Scientist: The target is a DUF4252 domain-containing protein from Owenweeksia hongkongensis. Its sequence: MKYLFLLITLFTINVAHAQTQEDFDEMGRKVLSMVTDSVPAQTLQFIRRSEYFEVIDKQPISDNQKSILKQKLNVNLSDQHSVVQNSLTGLRETYEVERKEGATFEYHETIYELMDRSVDTYTAKTTYLYKSGKTQTLVSFIYDVAWLGNRFVLIGEIKEDF

The starting 74-residue minibinder: RRRRSEDDSDDEEEEELEELEELIESFLEFMDNNNGDSDDEQTKIFRLALQLLLRMAELERERLERRRRRRRRR

Computed backbone of the complex, before any changes:
Amino acid sequence: MKYLFLLITLFTINVAHAQTQEDFDEMGRKVLSMVTDSVPAQTLQFIRRSEYFEVIDKQPISDNQKSILKQKLNVNLSDQHSVVQNSLTGLRETYEVERKEGATFEYHETIYELMDRSVDTYTAKTTYLYKSGKTQTLVSFIYDVAWLGNRFVLIGEIKEDF
Amino acid sequence: RRRRSEDDSDDEEEEELEELEELIESFLEFMDNNNGDSDDEQTKIFRLALQLLLRMAELERERLERRRRRRRRR
């Protein structure tokens, strides 16, 4: 028991760091797998509704204000989920024929640009190598993320960069 | 309320969006005054929630403006 608590403490300290290139690459690979592997939308890296609601409940604000924020946020989270799911469906449909013919998608890189330092938000661009027969083409997705100290979460739709 | 003209309903929707934006902005202002050095994950999540709501309110206002323009051209 004693060493488990020590290990949890060390893990927490080590995980609460500034994001690295490896964290962006990990997120980029997840985005690629969501496009290519038909991953359900609920496995997307969001902040969960319960996480938002827990934080709102802790604020020194009136119960009426908490209720308003939760109600509006619940609607927006449902809209965000639909937008992301629709973007994934559109991307999968774009490559459906070639995927059935044995095309492959090889992760290449993720680059990024800071959006807002106060909440550690970034625009990310993940590029992969599309291979189909003799054709090799670089294709990119662009999406917005936030770094929470130990993980990235999606905060918008995933778009193909043409 | 549902029996009002579409312009009256749009005016009510705009007012509701403005009230929400003012509430969000007041919370962001409060947090800026009280959390200048904090990198607390829970503070980041709350700020993200507020910014998400603000962004979506702005998009809904744009949709409302487009809807009003189309109706007035008829």

Where does it sit?

Colleague: Its first two helices meet a helical patch of the target that includes Y52, V55, L69, K72 and L73, with V119 and L148 on nearby loops. All structures and binding effects here are model predictions, not experimental findings.

Scientist: In the binder's second helix, I45 rests on target I47, Y52 and V55, and L48 on V119 and A146. What does I45N+L48F do to affinity?

Colleague: It lowers predicted affinity sharply, leaving no reliable pose. Asparagine may be too polar or phenylalanine too bulky; the pair can't tell us which.

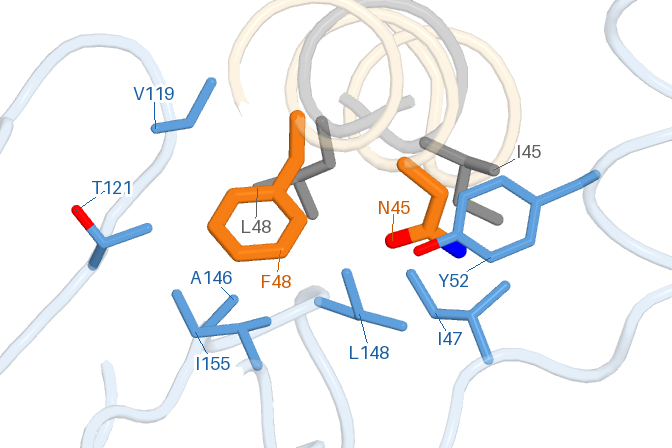
I45N+L48F overlaid on the earlier pose near target I47, Y52 and V119, with old side chains gray, new ones orange and target residues blue. Throughout, dashed lines are the polar contacts of just the one model drawn; the description keeps to bonds found in a majority of the models.

Scientist: Binder Q42 touches target V55. Does Q42E+L48M strengthen or weaken the complex?

Colleague: Neither, in the model. E42 forms a salt bridge with target K58, and M48 adds target I47 to leucine's contacts, without a net benefit.

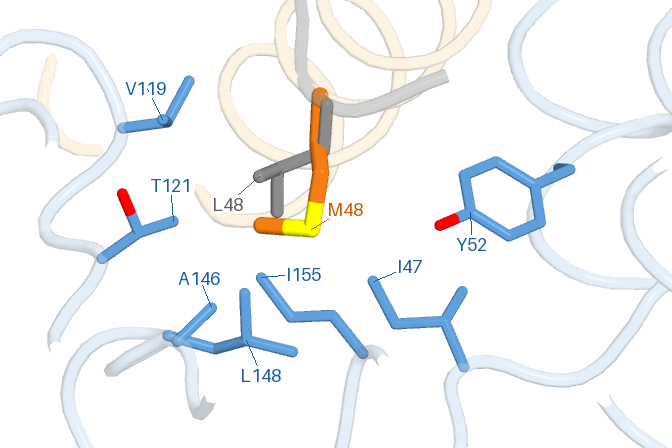
L48M near target I47, V119 and A146.

Scientist: Binder A49 sits against target Y52 and L73, while binder L52 only grazes that area. Is A49E+L52F bad news?

Colleague: Yes, predicted binding is far worse, with no dependable pose. Burying a charge against those hydrophobic residues could be costly, though the phenylalanine may contribute.

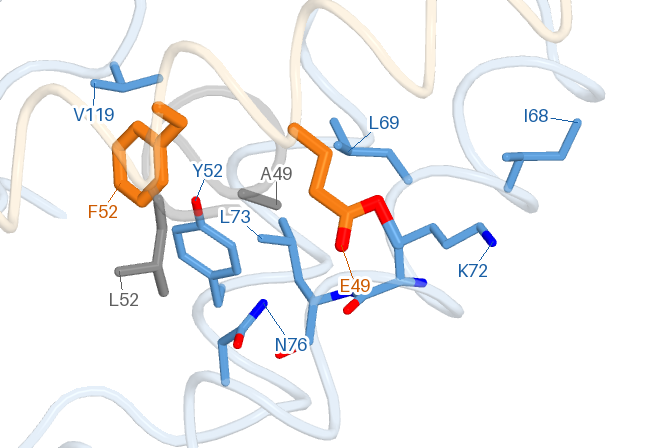
A49E+L52F near target Y52, L69 and L73.

Scientist: Back to Q42, beside target V55. Will Q42D let the binder engage more strongly?

Colleague: Yes, more strongly in the prediction, so it becomes the incumbent, our best so far. D42 keeps V55 and pairs with target K58. Binder L53 gains L69, and binder M56 shifts from N76 to K72. Glutamate also reached K58, without a gain when paired with L48M, so aspartate's shorter reach may matter.

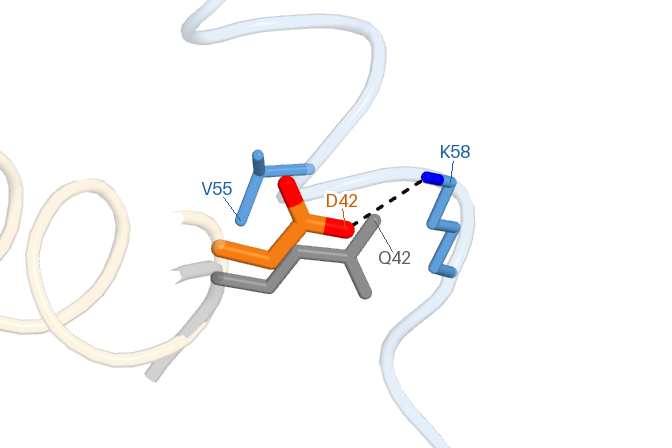
Q42D beside target V55 and K58.

Scientist: L20, in the binder's first helix, leans on target K72. How would L20K fare against the incumbent?

Colleague: Likely worse. K20 hardly reaches K72 or N76, and the new L53 and M56 contacts disappear. Presumably leucine suits the hydrocarbon stem of K72, whereas another positive charge is repelled.

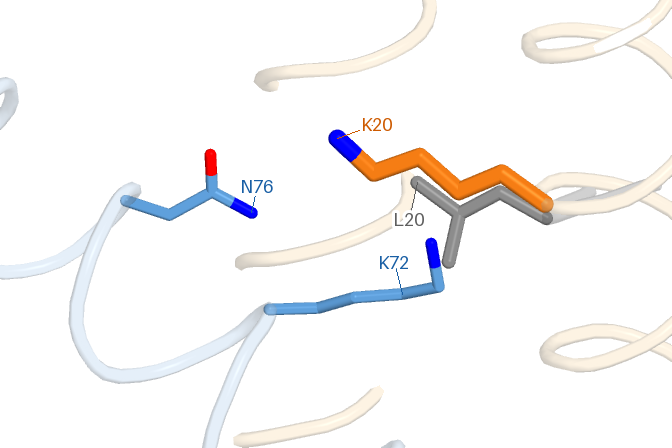
L20K near target K72 and N76, with the old binder overlaid on the new pose.

Scientist: Binder F46 lies against target V55, I56, Q59 and L69. Would F46Y be a step backward?

Colleague: No, a predicted step forward, and the incumbent now carries Q42D+F46Y. Tyrosine keeps those contacts except L69, and binder M56 regains target N76. Its hydroxyl may suit the polar edge near Q59, but no new hydrogen bond appears to explain the gain.

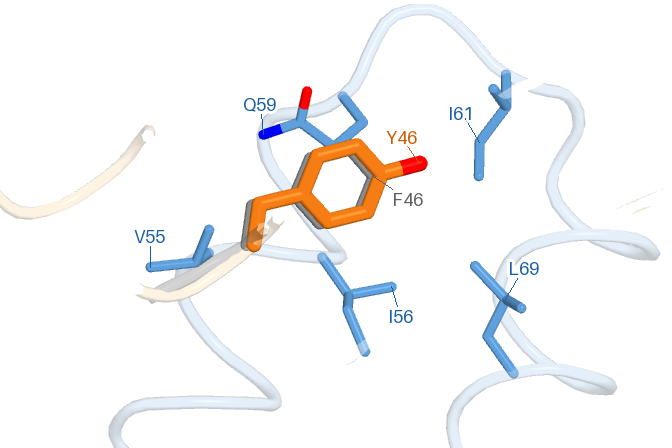
F46Y among target V55, I56, Q59 and L69.

Scientist: Binder F30, in the first helix, touches target P60. What does F30W do to affinity?

Colleague: Nothing meaningful; computed affinity holds steady, so F30 stays. Tryptophan rests on the same proline, and its larger ring apparently finds nothing more to grip.

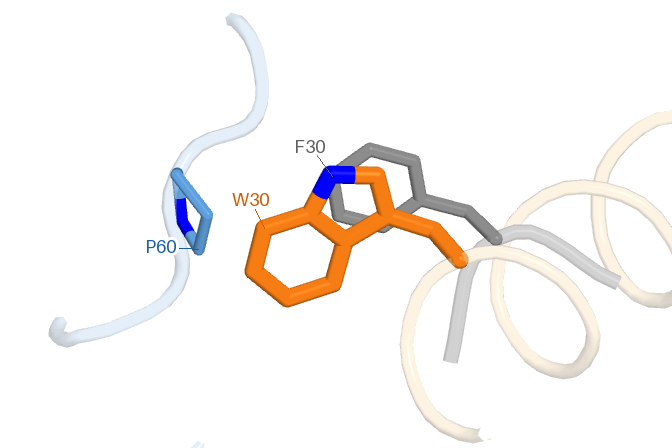
F30W beside target P60.

Scientist: Does A49N, at the alanine facing target Y52 and L73, strengthen or weaken the complex?

Colleague: It weakens the modelled complex greatly, and no convincing pose emerges. Asparagine is both larger and more polar, and either could be a problem there.

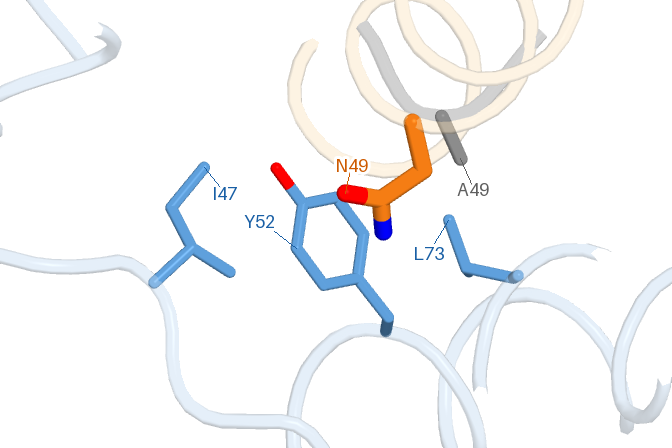
A49N overlaid on the earlier pose near target I47, Y52 and L73.

Scientist: Is A49V, against those same residues, bad news?

Colleague: Yes, very bad for predicted binding. Valine still touches both, but binder K44 loses its hydrogen bond to the target's W147 backbone, binder R47 leaves S118, and binder L52 leaves L73. Since valine is hydrophobic, size or shape seems to be the trouble: its branches may prop the helix away.

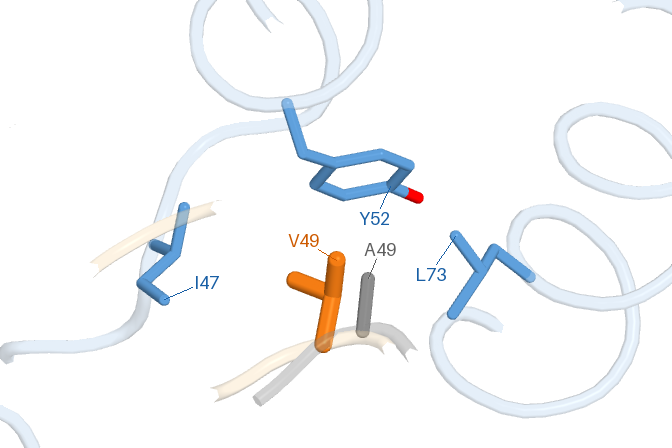
A49V near target I47, Y52 and L73.

Scientist: In the incumbent, binder Q51 hydrogen-bonds to target D116 and touches V119. Will Q51M make it engage more strongly?

Colleague: No, about as strongly in the model, so Q51 stays. Methionine keeps V119 but gives up the hydrogen bond, and binder E41, K44 and L48 each lose a contact. Those interactions seem dispensable in this variant.

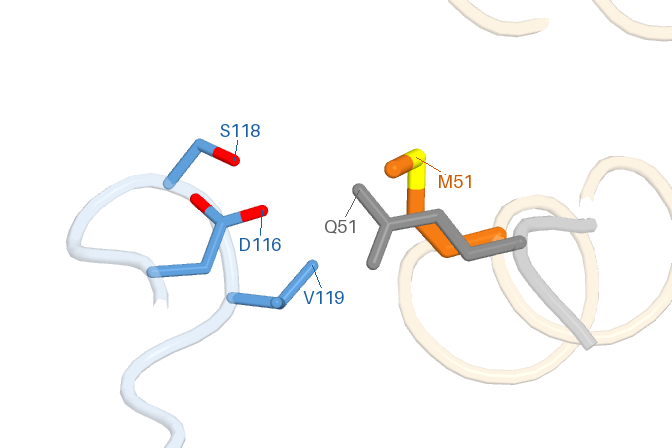
Q51M near target D116, S118 and V119.

Scientist: Binder L50 nestles against target L69. How would L50V compare with the incumbent?

Colleague: Likely far worse. Valine has no lasting hold on the target, while binder R47 loses S118 and binder M56 loses N76. It is probably too short to reach L69, and its branching is less favorable in a helix.

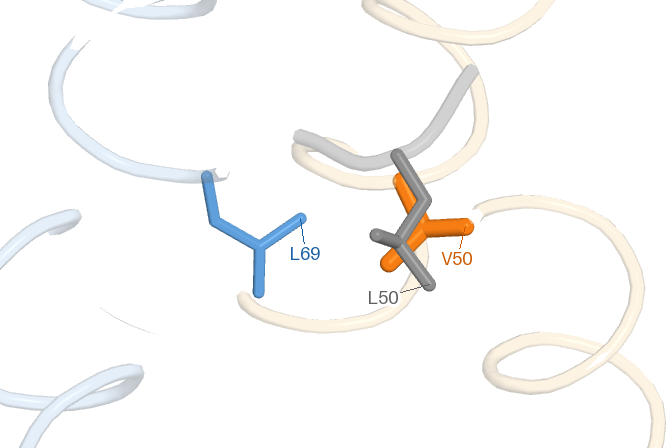
L50V beside target L69.

Scientist: Binder D42 contacts target V55 and K58, and A49 contacts Y52 and L73. Would D42Q+A49F be a step backward?

Colleague: Yes, predicted binding worsens greatly, with no trustworthy pose. The starting design docks with Q42, so I suspect crowding by phenylalanine, though this variant doesn't separate the two mutations.

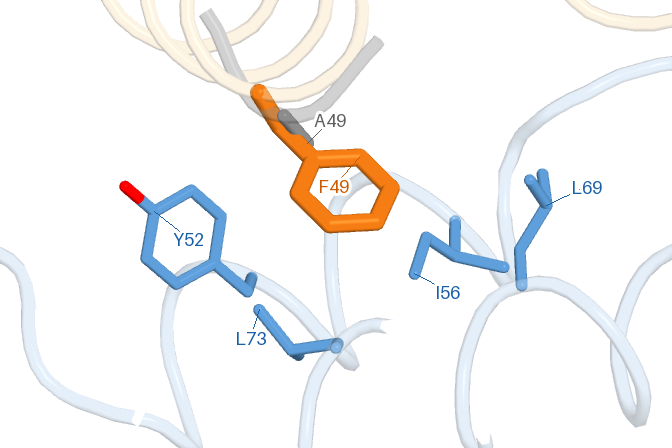
A49F near target Y52, I56, L69 and L73.

Scientist: At those same positions, what does D42A+A49E do to affinity?

Colleague: It lowers computed affinity drastically, again without a credible pose. Alanine cannot pair with target K58, and glutamate puts bulk and charge where even valine fares badly. Both could contribute.

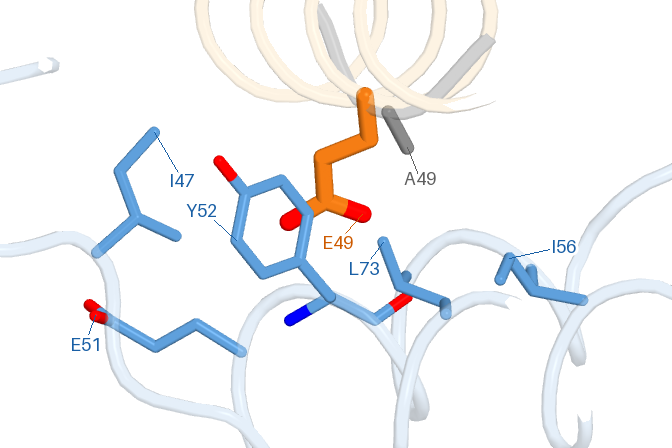
A49E overlaid on the earlier pose near target Y52, I56 and L73.

Scientist: Binder I45 touches target I47, Y52 and V55. Does I45M strengthen or weaken the complex?

Colleague: It weakens it in the prediction. Methionine keeps I47 and V55 but misses Y52, and binder K44 loses its bond to the W147 backbone. Compact, branched isoleucine may fill this spot better than a flexible chain.

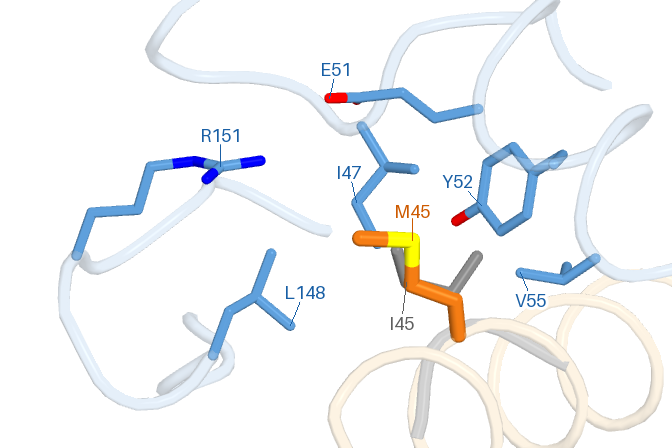
I45M near target I47, Y52 and V55.

Scientist: Binder L53 lies against target L69, K72 and L73. Is L53F bad news?

Colleague: Yes, modelled binding falls steeply and the pose becomes uncertain. Both residues are hydrophobic, so the rigid ring probably fails to fit where leucine does.

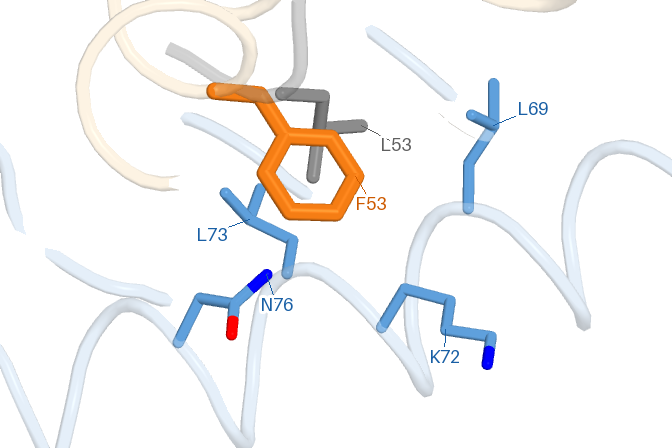
L53F near target L69, K72 and L73.

Scientist: Binder E41 touches target L148 and pairs with R151, but also sits near the like-charged E51. Binder L52 now contacts target L73. Will E41V+L52T make it engage more strongly?

Colleague: Yes, more strongly by the prediction, and both mutations are kept. V41 only brushes L148 and G149, and T52 only skims target Y52 and N76. Binder K44 settles against D120, while losing its W147 bond; binder I45 and Q51 each lose a contact too. Relieving repulsion from target E51 might help, but the contacts don't clearly explain the gain, and neither mutation can be credited alone.

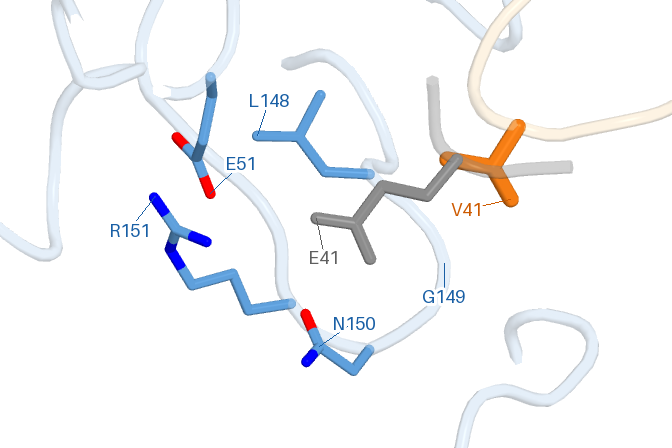
E41V near target E51, L148, G149 and R151.

Scientist: Which design is best overall?

Colleague: The one with E41V+Q42D+F46Y+L52T, predicted to bind far better than the start, with a confidently modelled interface. Its sequence: RRRRSEDDSDDEEEEELEELEELIESFLEFMDNNNGDSDDVDTKIYRLALQTLLRMAELERERLERRRRRRRRR

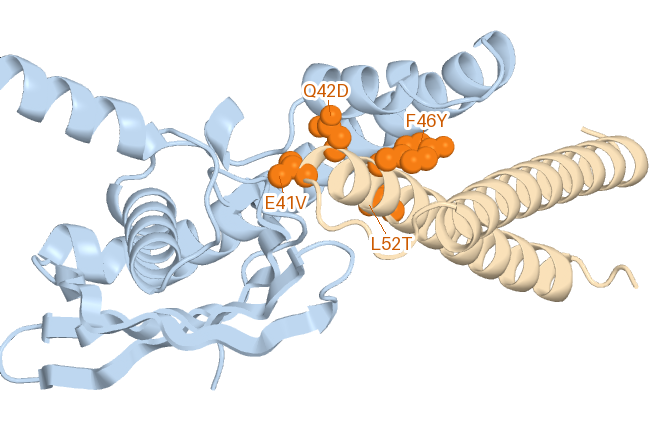
The final complex, with the target pale blue, the binder pale orange and side chains that differ from the start as orange spheres.

Scientist: So what does this target want from a binder?

Colleague: The predictions favor a closely fitted, largely hydrophobic face on the second helix: isoleucine at 45 against target Y52 and V55, tyrosine at 46 against V55, I56 and Q59, little alanine at 49 against Y52 and L73, and leucines at 50 and 53 against L69. The first helix adds L20 on target K72, F27 on I61, Q65 and L69, and an aromatic ring at 30 on P60.

Around that core, they favor aspartate at 42 opposite target K58, with binder K44 paired to D120 and binder R47 bonded to the S118 backbone. Valine at 41 and threonine at 52 are favored as a pair, and positions 30 and 51 allow some latitude. They argue against enlarging 49, shortening 50, or placing a ring at 53, methionine at 45 or lysine at 20.